# Minibinder design against an Alteromonas ribosomal-protein-alanine acetyltransferase

Target sequence: MPAAPFPILTSERLILNELKKTDRKQIFEIFSDPDVTAHYDVERFKEIKEAVQLIKYFSSRFETRTGIRWAIRKKGEPKLIGSCGFNSWNEFDASVILGYDLAPKHWGKGFVSEAVKCILDYVFSAKFPIKINRVESLILPSNLPSISVTLRAGFEFEGVMREKCFCNGAFHDMNLYSLIRKDYEAA

Starting binder, 66 residues: MDILKLFTNAELLIAYRQTREDFNEAWSEYKRTGSQDAYNEAMEDAAEMEAVRKAVPESLREELNQ

The site on the acetyltransferase was mostly helical. In the starting design, the binder's N-terminal loop lay across target V42, E43, F45, E50, Q53, K56 and Y57. Binder helix 1 followed the target from K56 to E63, and helix 2 reached target K21 and Q53.

All structures and outcomes here were computed, and none was tested experimentally. Each variant was compared with the template, meaning the best design up to that point.

## The N-terminal loop and neighbouring helices

Binding was evaluated for M1V, I3T and L6W together, which were predicted neither to help nor to hurt. In the binder's loop, V1 kept the backbone hydrogen bond to target E50 but lost touch with V42. T3 gave up contact with target E50 and hydrogen-bonded to Q53, while W6 spread from target Y57 to V42 and L54. Gains and losses may have cancelled, and the starting design remained the template.

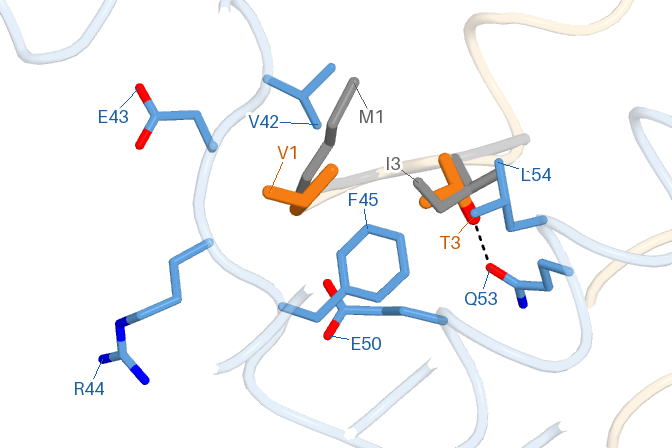
Binder mutations I3T and M1V near target V42, E43, F45, E50 and Q53, with old side chains gray, new ones orange and target residues blue. Dashes in these pictures mark polar contacts in a single prediction; the text goes by what most predictions agree on, which may be fewer bonds.

For the I14V and K31Q variant, the predicted affinity improved. Both positions lay in helix 1. The smaller V14 met target S60 and E63 just as isoleucine had, and position 31 had no lasting contact before or after. Binder E11 gained a hydrogen bond to target T66, so the helix may have settled more closely, though neither mutation could be credited alone. This variant became the template.

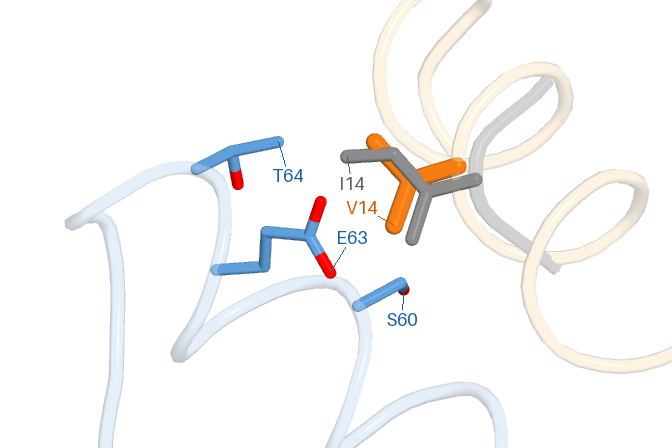
Binder mutation I14V beside target S60, E63 and T64.

The computed binding call for M1Y, L6I and E41D was a large loss. Y1 shifted from target V42 to E43, keeping its backbone hydrogen bond to E50, and I6 stayed against target Y57. In helix 2, E41 had formed a salt bridge with target K21, which the shorter D41 only grazed. Lost reach was a plausible cause, although the loop mutations may have contributed.

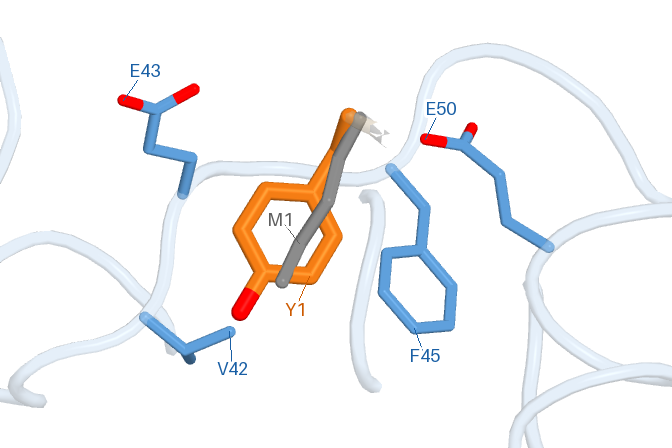
Binder mutation M1Y among target V42, E43, F45 and E50.

## Helix 2 and the loop

The E48L variant was assessed next, and its modelled binding was stronger than the template's. In helix 2, E48 had hydrogen-bonded to target Q53, whereas leucine rested against target K56. Lysine has a long hydrocarbon stem, and covering it may have been worth more than an exposed hydrogen bond. Elsewhere, binder I3 reached target L54, E11 reached T64, and Q18 hydrogen-bonded to the backbone of S59. E48L was carried forward.

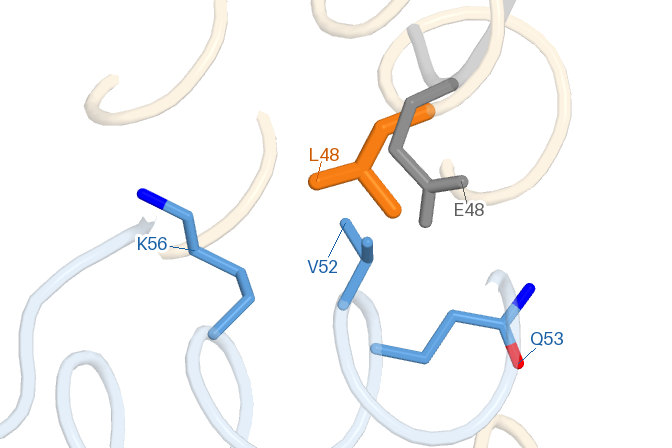
Binder mutation E48L near target V52, Q53 and K56.

Incorporating M1K and L6I was predicted to reduce affinity. M1 had touched target V42 and bonded through its backbone to E50, but K1 merely brushed E43 and E50 despite their opposite charge. I6 still met target Y57, while the contacts of binder I3 with L54 and binder E11 with T64 disappeared. The loop's tip appeared to loosen, though L6I could have shared the blame.

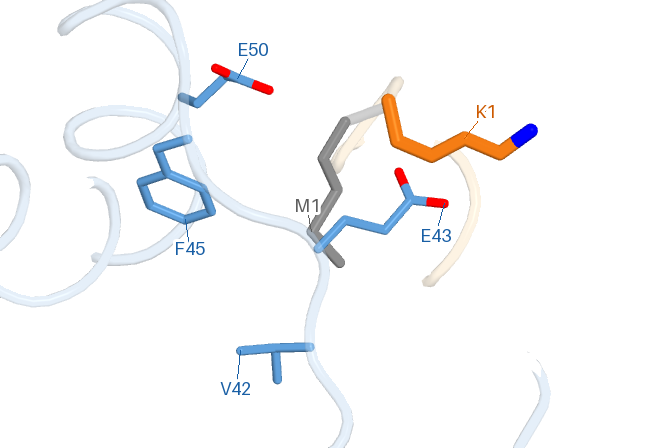
Binder mutation M1K near target V42, E43, F45 and E50.

Binding-wise, the I3L, L6K and D45E variant was greatly impaired in the prediction. L3 kept target F45, Q53 and L54 but lost E50, and K6 hardly reached Y57. In helix 2, E45 preserved the salt bridge to target K21. Binder L4, E11 and Q18 also lost contacts. Placing a charge where leucine had covered the tyrosine ring was a likely cause, but it was not tested alone.

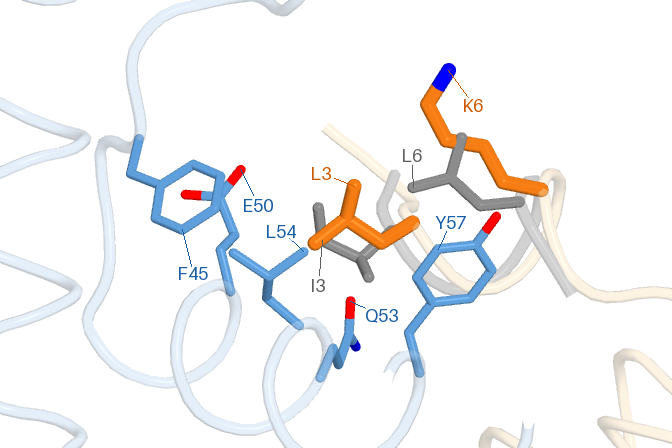
Binder mutations I3L and L6K beside target F45, E50, Q53, L54 and Y57.

Binding was evaluated for L6M, E44M and E63K, which together helped in the model. M6 kept the contact with target Y57, and binder position 63, in helix 3, had no persistent contact in either form. In helix 2, M44 replaced a salt bridge to target R24 with nonpolar contact against R24 and V52. Binder E41 then paired with R24 as well as K21, although I3 lost target L54. The helix thus seemed to gain hydrophobic contact while keeping the arginine paired. The mutations were not separated, and all three entered the template.

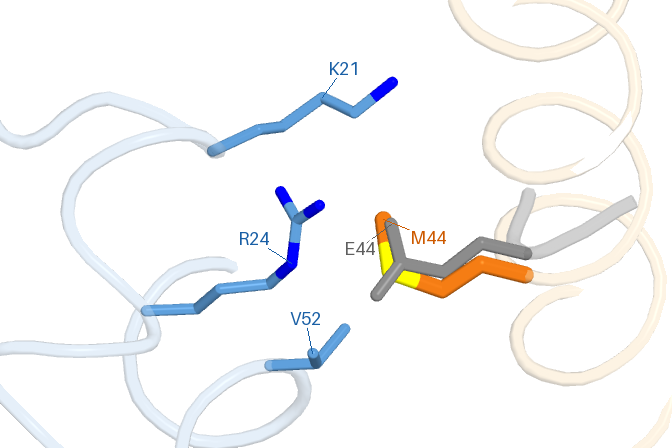
Binder mutation E44M near target K21, R24 and V52.

## Around target K56, R61 and K21

For the F7D variant, the predicted affinity declined sharply. In the loop, F7 had lain against target K56 and Y57, and with aspartate the model could not place the binder reliably. A short carboxylate probably could not replace the ring's broad nonpolar surface, even with a lysine nearby.

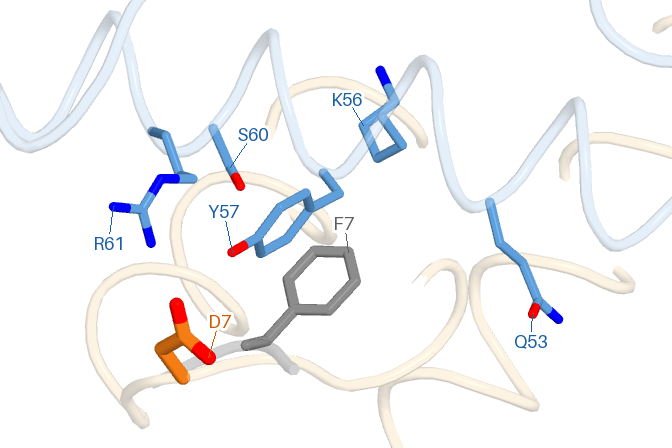
Binder mutation F7D, laid onto the template's pose, near target Q53, K56, Y57, S60 and R61.

The computed binding call for V14S, E41W and A51L was a large loss. In the template, V14 had nestled against target S60, E63 and T64, E41 had paired with K21 and R24, and A51 in helix 2 had skimmed Q53. The variant had no trustworthy bound arrangement. Lost nonpolar contact, lost charge pairing and added bulk were all possible causes.

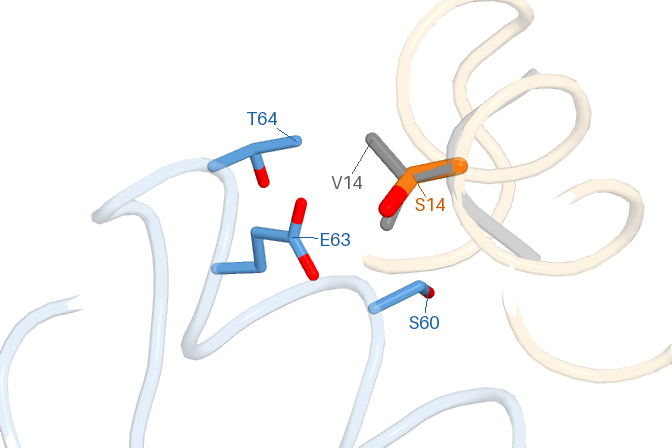
Binder mutation V14S, laid onto the template's pose, beside target S60, E63 and T64.

When the E11S variant was assessed, its modelled binding was far weaker than the template's. From helix 1, E11 had lain along target S60, R61 and T64, forming a salt bridge with R61 and a hydrogen bond with T66. Serine retained only S60. Binder L4 and A15 also lost target Q53 and K56, respectively. Glutamate's length and charge appeared to hold this end of the helix in place.

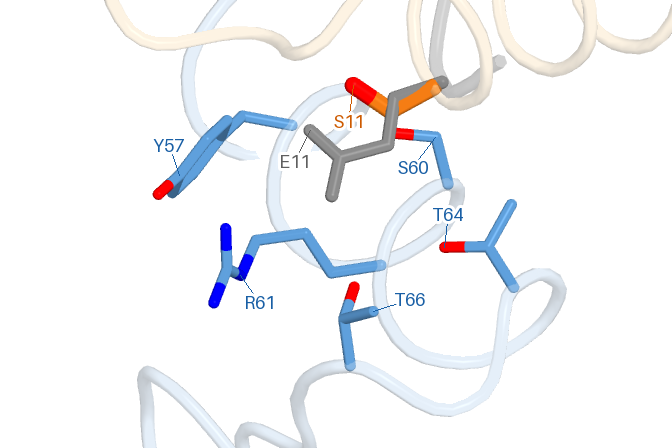
Binder mutation E11S near target S60, R61, T64 and T66.

Incorporating D45S was predicted to reduce affinity greatly. D45 had formed a salt bridge with target K21, whereas serine made no sustained contact. Binder D22 picked up K21, but L4, A15 and M44 lost target Q53, K56 and R24, respectively. The acid at position 45 probably helped position helix 2 in a way that D22 could not.

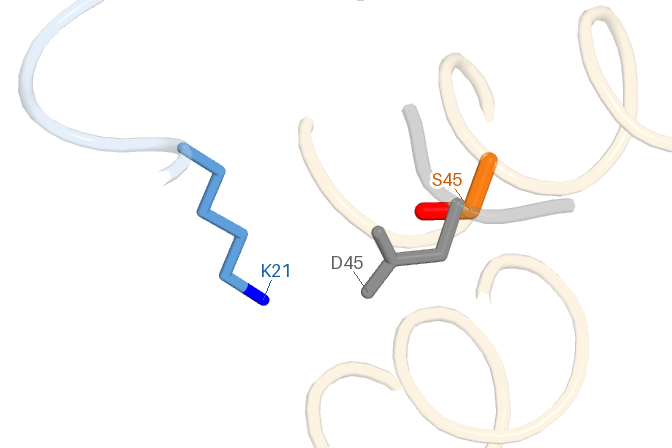
Binder mutation D45S beside target K21.

Binding-wise, the E11F variant was severely impaired in the prediction. The glutamate had engaged target R61 and T66, and with phenylalanine no dependable complex emerged. The ring offered bulk but neither a negative charge nor a comparable hydrogen-bonding group, which suggested that filling this space was not enough.

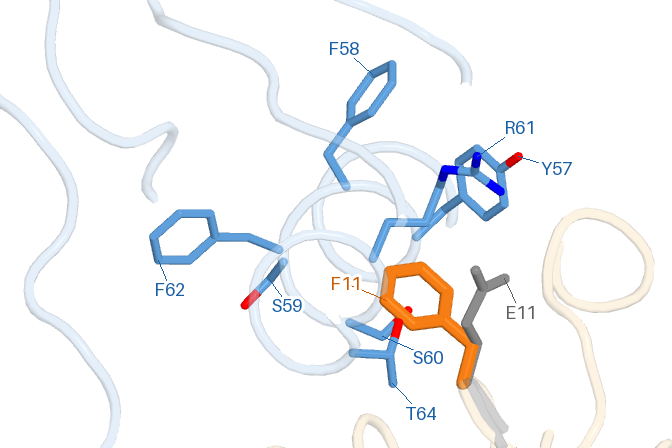
Binder mutation E11F, laid onto the template's pose, near target Y57, S60, R61 and T64.

Binding was evaluated for F7M, E11V and R17Q, which were predicted to hurt it badly. M7 kept target Y57 but lost K56. V11 touched R61 without a salt bridge, and Q17 in helix 1 lost the arginine's pairing with target E63. Binder A15 and L48 also left K56, and new contacts from I3 did not compensate. The result fitted the other changes at position 11, leaving the separate costs of F7M and R17Q unknown.

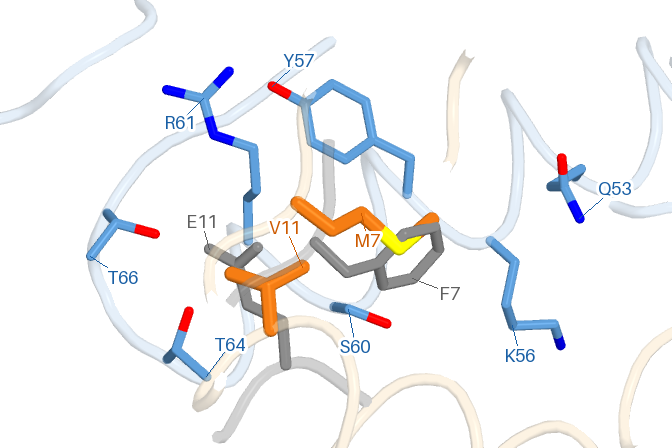
Binder mutations E11V and F7M near target K56, Y57, S60, R61 and T66.

For the E11N and M44W variant, the predicted affinity declined steeply. N11 hydrogen-bonded to target T64 but lost R61 and T66. W44 kept target V52 and exchanged R24 for I48. A neutral polar group seemed a poor substitute for the glutamate, although tryptophan's own effect was not isolated.

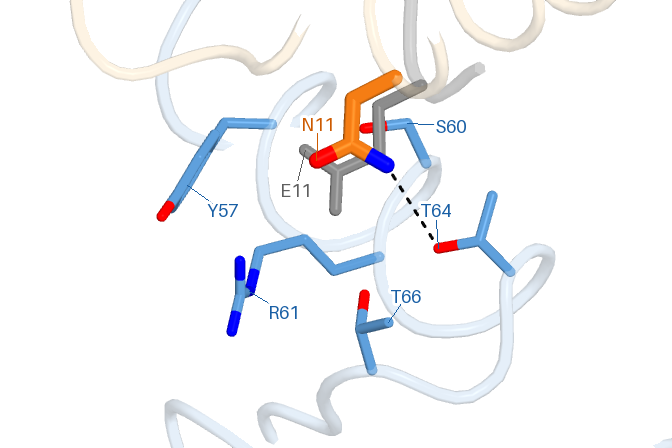
Binder mutation E11N near target S60, R61, T64 and T66.

## The loop against target Y57

The computed binding call for M6Y was a loss. Tyrosine lay against target Y57 as methionine had, so the contacts did not explain the difference. The template kept M6.

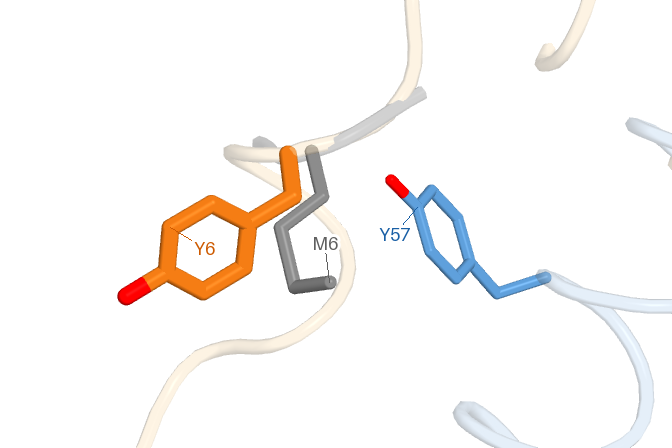
Binder mutation M6Y beside target Y57.

The M6V variant was assessed as well, and its modelled binding was weaker than the template's. Valine also touched target Y57, again leaving no clear explanation. Methionine's flexibility may have let it fit the ring better than either valine or tyrosine.

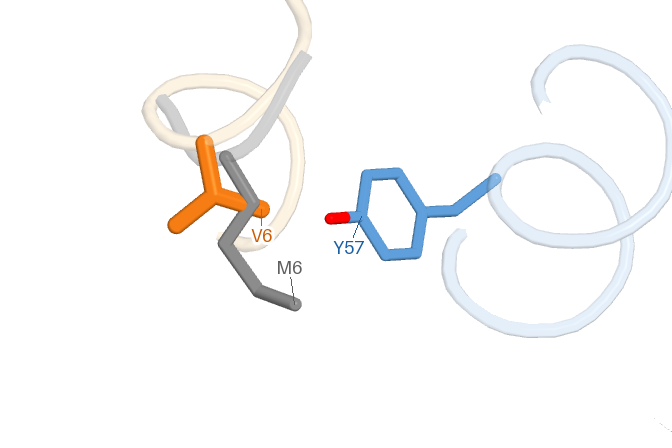
Binder mutation M6V beside target Y57.

## The whole interface

The best design carried L6M, I14V, K31Q, E44M, E48L and E63K. It was predicted to bind far better than the starting design, and its interface was modelled with confidence.

Final binder: MDILKMFTNAELLVAYRQTREDFNEAWSEYQRTGSQDAYNEAMMDAALMEAVRKAVPESLREKLNQ

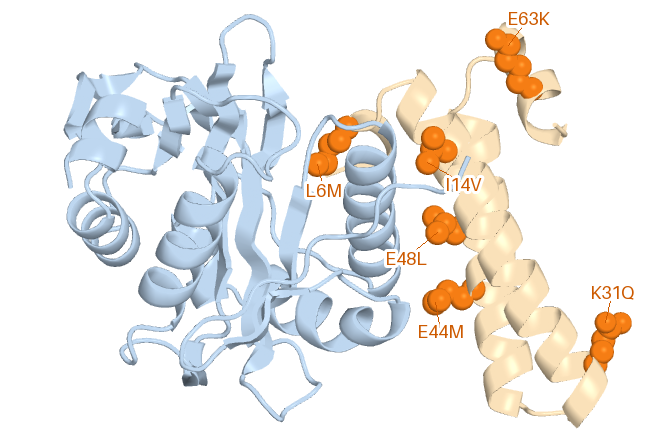
The final complex, with the target pale blue, the binder pale orange and side chains that differ from the start as orange spheres.

The predictions favored acidic side chains facing the target's basic residues. The clearest cases were glutamate at binder position 11, reaching target R61 and T66, and an acid at 45, pairing with K21. Keeping E41 against target K21 and R24, and R17 against target E63, was supported only by variants with several mutations.

Between these charge pairs, the predictions favored nonpolar side chains: binder F7 against target K56 and Y57, L48 against K56, and M6 rather than tyrosine or valine against Y57. Binder V14 near target S60 and T64, and M44 over R24 and V52, belonged to favored combinations but were never introduced alone.

The changes to avoid, on these predictions, were neutral replacements for binder E11 or D45 and aspartate in place of F7. Lysine at position 1 or 6 and a shorter acid at 41 were also suspect, with less certainty.